# Editing a nanobody against gibberellin regulated protein

Target, gibberellin regulated protein from Pentapetalae: MHEFAACGGKCNVRCSKASQHDLCIKDCNICCQKCNGCVPSGTFGHRDECPCYRDMKNSKGGPKCP

Starting nanobody: QVQLQESGGGLVQPGGSLRLSCAASGSTSSIIAVGWYRQDPGKGRELVALITSLGNIVYAGSVKGRFTISRDNAKNTVYLEMSSLKPEDTAVYYCNATAPITEFDDEDFWGQGTQVTVSS

Predicted structure:
């Protein structure tokens, strides 16, 4: 079982510079849950660290996860 | 397909406590996250607390340590226990549920809101 409780902390870091902070937090935590607790490091980039998170797409073909 | 009903708002003195409830009905098994948001007049809705279907919890910094979000799956109800209330907590509080509608997109469902007023 991955550390689902850790998603909050990881997403707080990931979203700390987001212009749409609350949307980022919501989307990040949902993605983190779907991806067994994996969130890319830092506030942007590093997406290859989490292939599941990296590869989720919205209906327009862009990244679903922040 | 998901209906949300908030309750528990009201007028309370600073330092007081309230318990908000968000009862869900309809297609509740598909819900992946429930959040409490609040709105001041003239501003957008601000996330207060979020709980995911697997139990991950997030709080806004301004409420951490004072508010507790919890879930009772048997009643399809999410609670927000608010303590040490301050005048700045005055707002309409909305419940939001997120559920997938396609493999790509999620849909948000909102309740009608419940007023919380913290005033001496």
């Amino acid at each position: 079982m991955h550390e689902f409780a850790a998603c909050g902390g990881k997403c707080n870091v990931r979203c700390s510079k987001a212009s749409q902070h609350d949307l980022c937090i919501k989307d990040c935590n949902i993605c983190c849950q779907k991806c067994n607790g994996c969130v890319p490091s830092g506030t942007f980039g590093h997406r290859d660290e989490c292939p599941c998170y990296r590869d989720m797409k919205n209906s327009k073909g862009g990244p679903k996860c922040p | 397909q998901v209906q949300l009903q908030e309750s528990g708002g009201g007028l309370v003195q600073p330092g007081g406590s309230l318990r908000l409830s968000c009862a869900a009905s309809g297609s509740t098994s598909s819900i992946i996250a429930v959040g409490w948001y609040r709105q001041d007049p003239g501003k957008g809705r601000e996330l207060v607390a979020l709980i995911t279907s697997l139990g991950n919890i997030v709080y806004a910094g301004s409420v951490k340590g004072r508010f507790t979000i919890s879930r009772d799956n048997a009643k399809n109800t999410v609670y927000l226990e608010m303590s040490s209330l301050k005048p700045e907590d005055t707002a309409v509080y909305y419940c939001n549920a997120t559920a997938p509608i396609t493999e790509f997109d999620d849909e948000d469902f909102w309740g009608q809101g419940t007023q919380v007023t913290v005033s001496s």

All structures and outcomes below came from computed predictions, and none was measured.

## Design 1: Pro100Asp/Phe104Val

The predicted outcome of Pro100Asp/Phe104Val, both in the binder's CDR3, was improved engagement of the target. Pro100 had made no steady contact, whereas Asp100 formed a salt bridge with target Lys34. Val104 kept the backbone hydrogen bond to target Lys64 and added packing against target Ser59. Either edit could have supplied the gain, and both were carried forward.

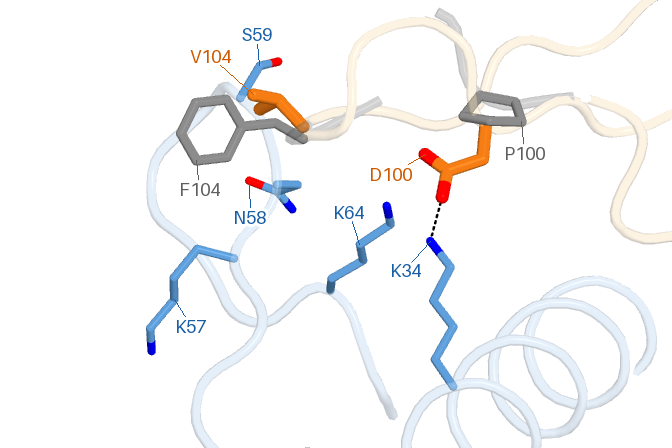
Pro100Asp/Phe104Val, with old side chains in gray, new ones in orange, and target residues including Lys34, Ser59 and Lys64 in blue. In every panel, a dashed line is a polar contact in that particular model; the text counts only contacts that most of the models share.

## Design 2: Thr52Asn

Given Thr52Asn, the variant was expected to bind far less well than the best design so far. Thr52 in CDR2 had hydrogen-bonded to target Gln33, and without it the binder could not be placed reliably. Asparagine can also form hydrogen bonds, so threonine's shape or shorter reach may have mattered.

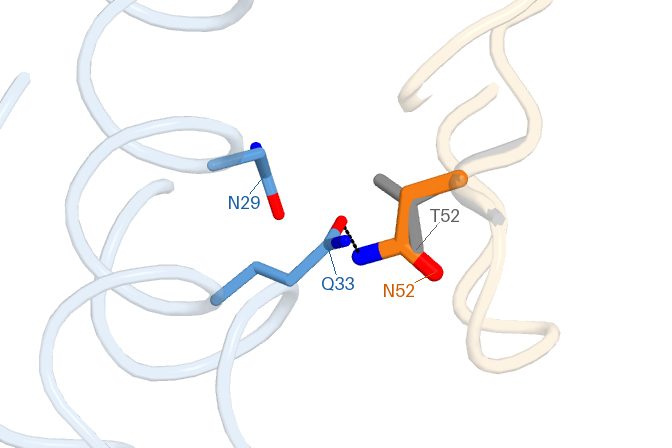
Thr52Asn beside target Asn29 and Gln33.

## Design 3: Ile32Phe/Leu54Tyr

Predicted binding dropped sharply with Ile32Phe/Leu54Tyr. Ile32 in CDR1 had rested against target Ile30, while Leu54 in CDR2 had touched target Phe4 and Gln33, bonding to the latter through its backbone. The aromatic rings may have been too bulky, but no dependable complex emerged to show this.

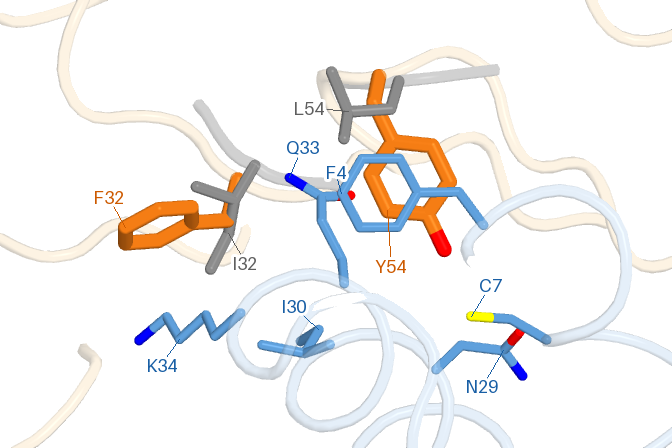
Ile32Phe/Leu54Tyr near target Phe4, Ile30 and Gln33.

## Design 4: Asn56Val/Val58Leu

According to the prediction, the Asn56Val/Val58Leu variant bound far worse than the best design so far. In CDR2, Asn56 had packed against target Cys7 and Val58 against target Ile25. The variant's placement was uncertain, so contacts could not explain the loss.

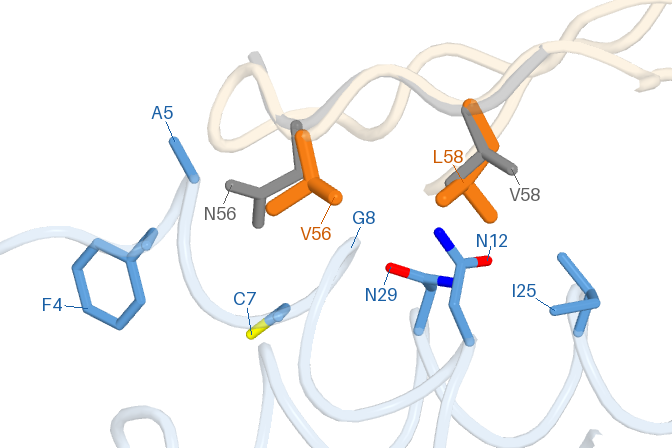
Asn56Val/Val58Leu laid onto the earlier design's pose, near target Cys7, Ile25 and Asn29.

## Design 5: Asn56Ile

The computed result of Asn56Ile was an improvement in binding. Where asparagine had touched only target Cys7, isoleucine also reached target Phe4, Asn29 and Gln33. Its branched, nonpolar side chain probably fitted this partly hydrophobic patch more fully. The edit was carried forward alongside those of Design 1.

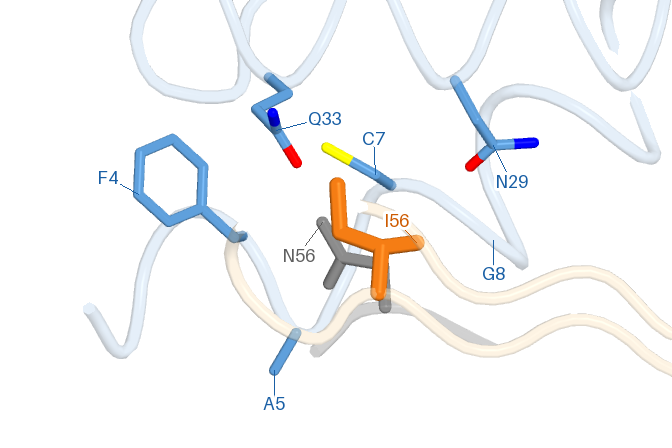
Asn56Ile among target Phe4, Cys7, Asn29 and Gln33.

## Design 6: Ile56Asn/Ile101Val

With Ile56Asn/Ile101Val, binding was expected to fall short of the best design so far. The restored asparagine touched target Phe4 and Cys7 and hydrogen-bonded to the Phe4 backbone, but gave up the packing against target Asn29 and Gln33. CDR3 position 101 had no steady contact before or after, making the reversal at 56 the likelier cause.

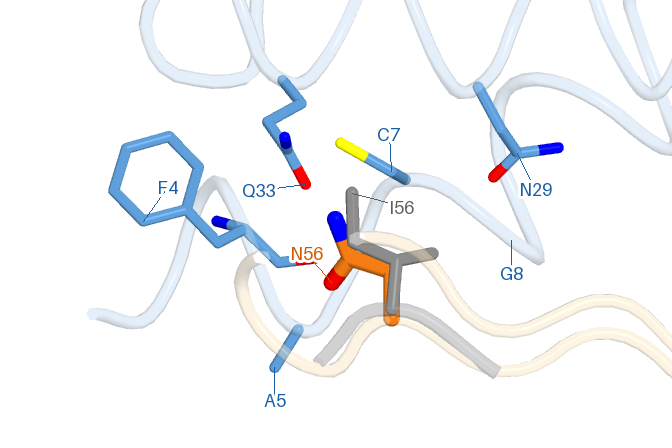
Ile56Asn with target Phe4, Cys7, Asn29 and Gln33.

## Design 7: Ile56Ser/Asp105Asn

Modelled binding fell steeply with Ile56Ser/Asp105Asn. Ser56 traded isoleucine's packing for a hydrogen bond to target Asn29, which binder Leu50 now also touched. In CDR3, Asn105 stayed against target Ser59 but lost aspartate's hydrogen bonds to its side chain and backbone, and binder Val104 let go of target Asn58 and Lys64. Both edits may have contributed.

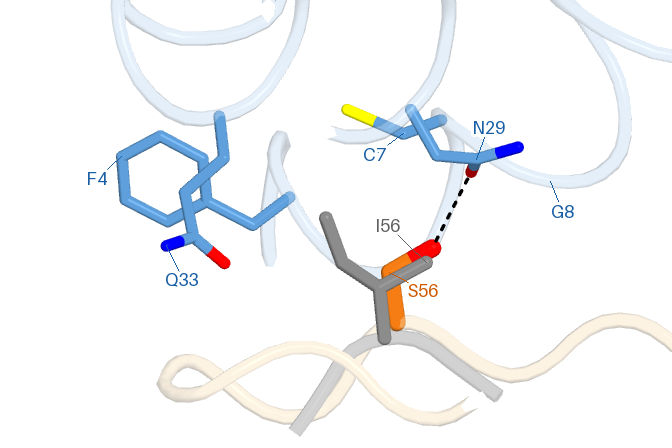
Ile56Ser near target Phe4, Cys7 and Asn29.

## Design 8: Asp105Arg

The Asp105Arg variant was predicted to bind worse than the best design so far. Arginine made no steady contact, so the bonds to target Ser59 vanished, and binder Val104 again lost target Asn58 and Lys64. A short carboxylate seemed better suited to this lysine-bearing target loop than a long, positive side chain.

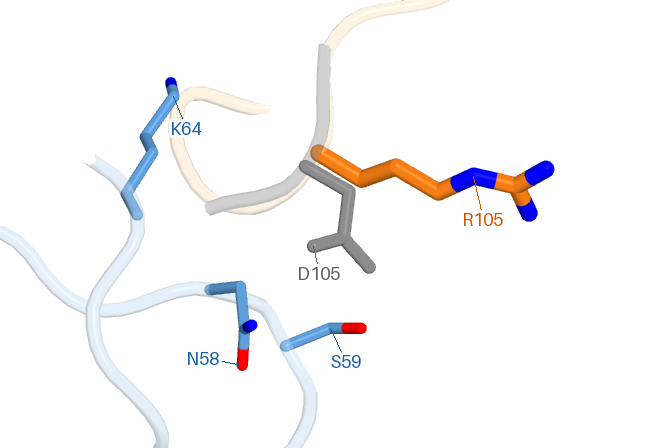
Asp105Arg beside target Asn58, Ser59 and Lys64.

## Design 9: Ile56Met/Asp108Ala

The outcome of Ile56Met/Asp108Ala was a large loss in predicted binding. Met56 still touched target Phe4, Cys7 and Gln33, but not Asn29. In CDR3, alanine removed the salt bridge from Asp108 to target Lys26. Losing that charge pair was plausibly costly, although its share could not be separated.

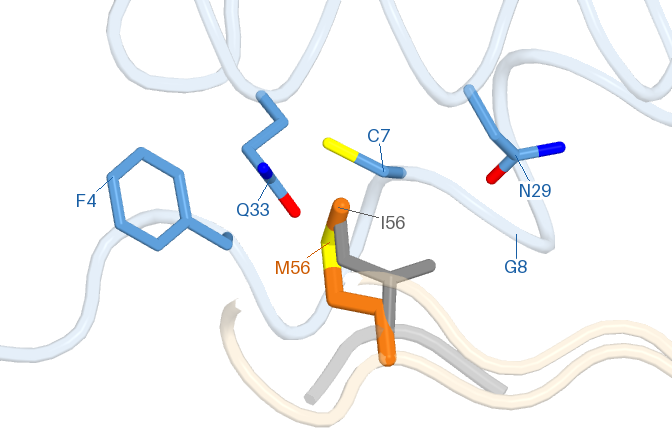
Ile56Met among target Phe4, Cys7, Asn29 and Gln33.

## Design 10: Thr52Tyr

Given Thr52Tyr, binding was expected to lag far behind the best design so far. The edit removed the threonine that bonded to target Gln33, and no trustworthy arrangement of the complex was found. Together with Thr52Asn, this suggested little room for a larger residue.

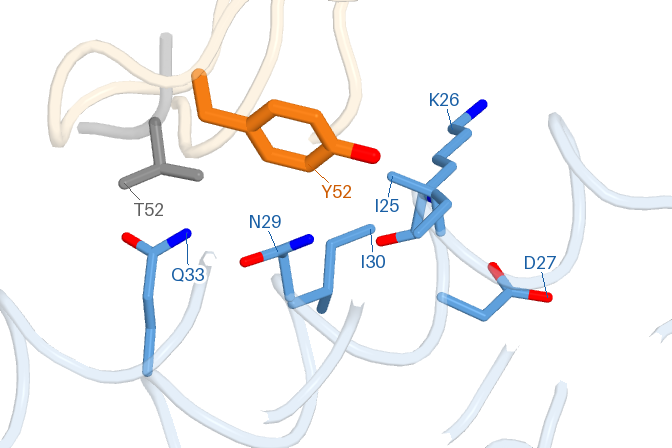
Thr52Tyr near target Asn29, Ile30 and Gln33.

## Design 11: Leu50Arg

Computed binding dropped greatly with Leu50Arg. Leu50 in CDR2 had lain against target Lys26. Arginine would bring extra length and a like charge next to that lysine, a possible explanation that the uncertain structure could not confirm.

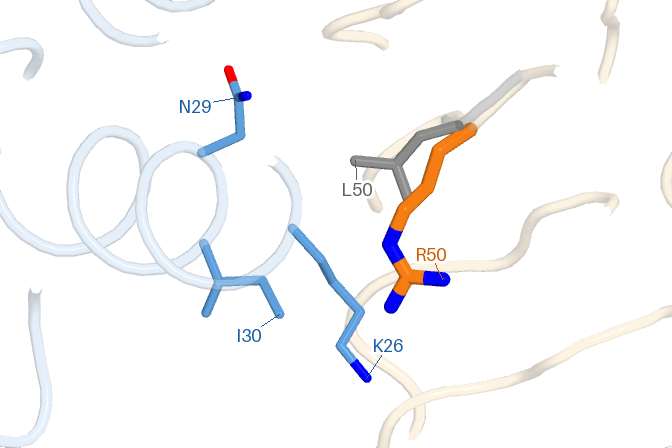
Leu50Arg laid onto the earlier design's pose, beside target Lys26, Asn29 and Ile30.

## Design 12: Ser53Asn/Thr98Ile

In the prediction, the Ser53Asn/Thr98Ile variant bound much worse than the best design so far. Asn53 in CDR2 kept a hydrogen bond to target Gln33. Ile98 in CDR3 packed against target Lys26 and Ile30, but lacked the hydroxyl that had bonded to the lysine. Binder Ala33 and Leu50 also lost their packing, and binder Leu54 its backbone bond, suggesting a wider disturbance.

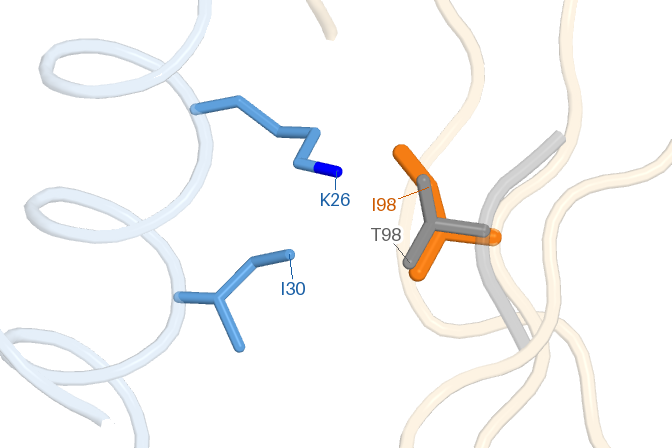
Thr98Ile beside target Lys26 and Ile30.

## Design 13: Ile56Ser/Val58Tyr

The predicted effect of Ile56Ser/Val58Tyr on binding was essentially no change. Ser56 again exchanged packing for a hydrogen bond to target Asn29, while Tyr58 kept contact with target Ile25 and reached target His21. Binder Leu50 and Thr52 gained contact with Asn29, but binder Thr98 lost its bond to target Lys26. Gains may have offset losses, and the pair was not kept.

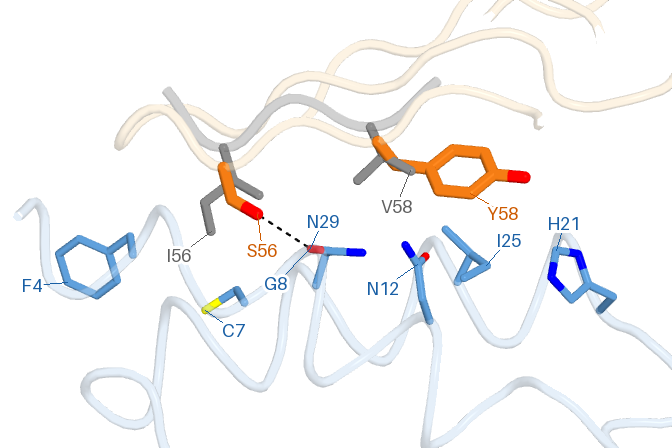
Ile56Ser/Val58Tyr near target His21, Ile25 and Asn29.

## Design 14: Asp105Thr

With Asp105Thr, the variant was expected to bind less well than the best design so far. Threonine touched target Ser59 without hydrogen-bonding to it, and binder Val104 lost target Asn58 and Lys64. That pattern accompanied every replacement of Asp105, suggesting that aspartate also held its neighbor in place.

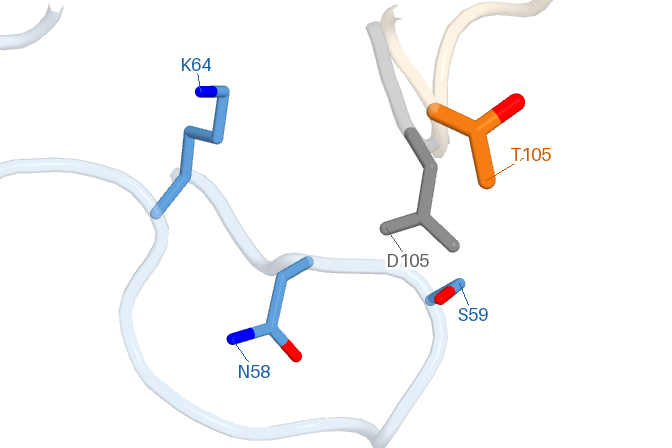
Asp105Thr with target Asn58, Ser59 and Lys64.

## Design 15: Asp108Tyr

Predicted binding declined with Asp108Tyr. Tyrosine lay against target Lys26, but the salt bridge was gone, as was binder Thr98's hydrogen bond to that lysine. Packing apparently could not substitute for the negative charge.

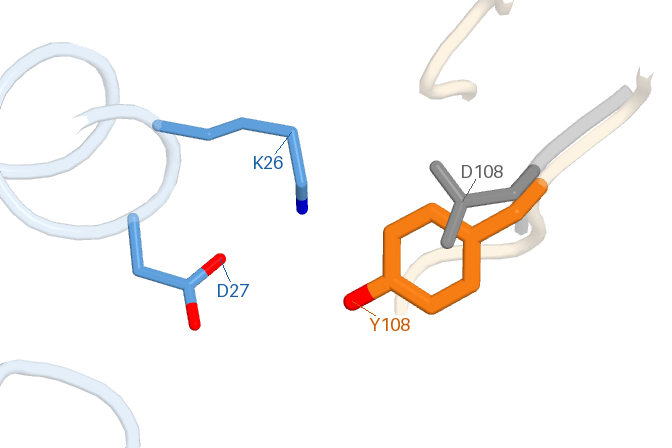
Asp108Tyr beside target Lys26 and Asp27.

## Design 16: Ile56Trp/Asp106Gln

As modelled, the Ile56Trp/Asp106Gln variant bound far worse than the best design so far. Trp56 spread over target Phe4 through Gly8 and hydrogen-bonded to target Asn29, but left Gln33. In CDR3, Gln106 replaced a salt bridge to target Lys64 with a hydrogen bond and packing, and binder Val104 and Asp105 lost contacts. The broad tryptophan surface thus came with a looser fit at the target loop, though neither edit was tested alone.

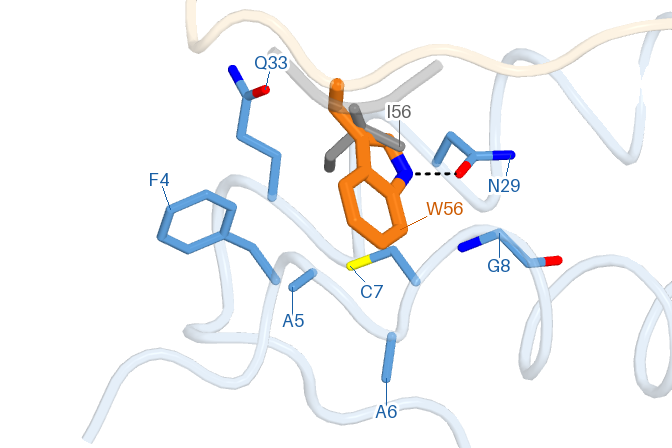
Ile56Trp with target Phe4 through Gly8, Asn29 and Gln33.

## Design 17: Thr98Gln/Glu103Trp

The computed outcome of Thr98Gln/Glu103Trp was a large loss of binding. Gln98 preserved threonine's contacts with target Lys26 and Ile30, and CDR3 position 103 went from grazing target Lys64 to grazing Lys57 through Ser59. These contacts explained little. The cost may have arisen elsewhere, as binder Leu50 left Lys26 and binder Val104 and Asp105 lost hydrogen bonds to the target loop.

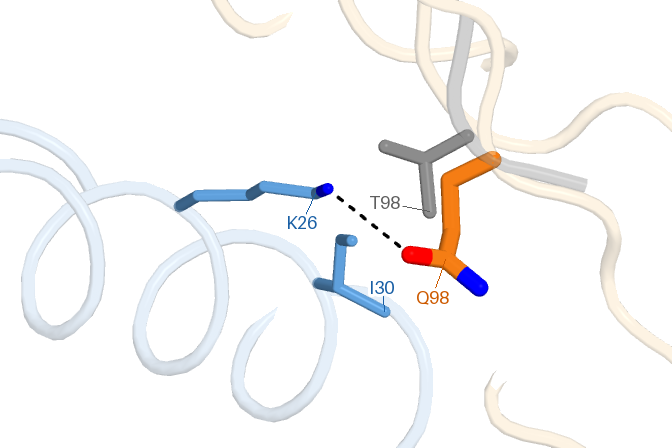
Thr98Gln near target Lys26 and Ile30.

## Design 18: Thr98Val

Given Thr98Val, binding was expected to trail the best design so far. Valine resembles threonine in shape but has a methyl in place of the hydroxyl. It touched target Lys26 and Ile30 without the hydrogen bond, while binder Leu50 lost Lys26 and binder Val104 lost target Asn58. The hydroxyl therefore appeared useful.

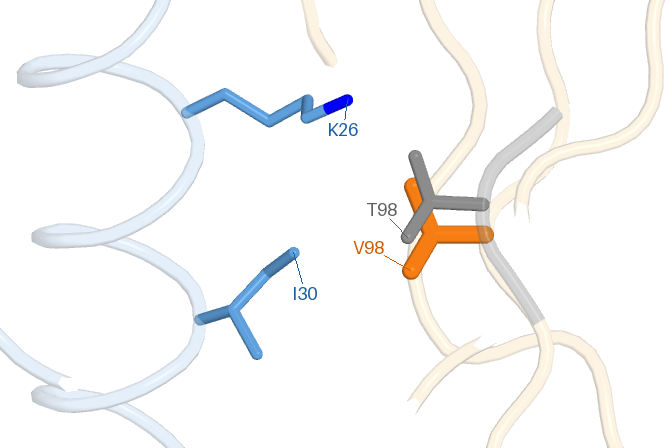
Thr98Val with target Lys26 and Ile30.

## The final design

Design 5, carrying Asn56Ile/Pro100Asp/Phe104Val, was the best overall. It was predicted to bind far better than the starting nanobody, and its interface was modelled with confidence.

Final sequence: QVQLQESGGGLVQPGGSLRLSCAASGSTSSIIAVGWYRQDPGKGRELVALITSLGIIVYAGSVKGRFTISRDNAKNTVYLEMSSLKPEDTAVYYCNATADITEVDDEDFWGQGTQVTVSS

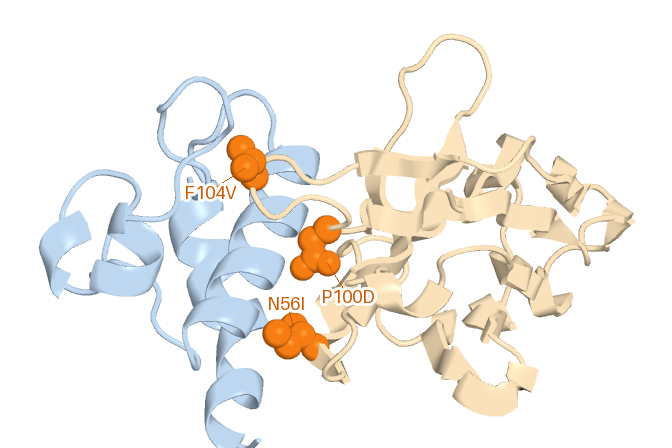
The final complex, with the target in pale blue, the binder in pale orange, and the Asn56Ile/Pro100Asp/Phe104Val side chains as orange spheres.

## What this target wants from a binder

The predictions favored an acidic CDR3 facing the target's lysines, pairing binder Asp100 with Lys34, Asp106 with Lys64 and Asp108 with Lys26. They also favored binder Asp105 for its hydrogen bonds to target Ser59, with Val104 alongside, and a small hydroxyl-bearing residue at binder position 98 beside target Lys26.

Along the target's helices, they favored aliphatic side chains of moderate size: binder Ile56 against Phe4 and Cys7, Leu54 against Phe4, Ile32 against Ile30, Leu50 against Lys26, and Val58 and framework Leu47 against Ile25. Binder Ser56 with Tyr58 was a comparable alternative. The binder's small polar Thr52 and Ser53 supplied hydrogen bonds to target Gln33.

The predictions argued against enlarging binder position 52, placing arginine at 50, removing the hydroxyl at 98, or replacing the aspartates at 105 and 108. Aromatic residues at 32 and 54 were also disfavored, although they were only tried together.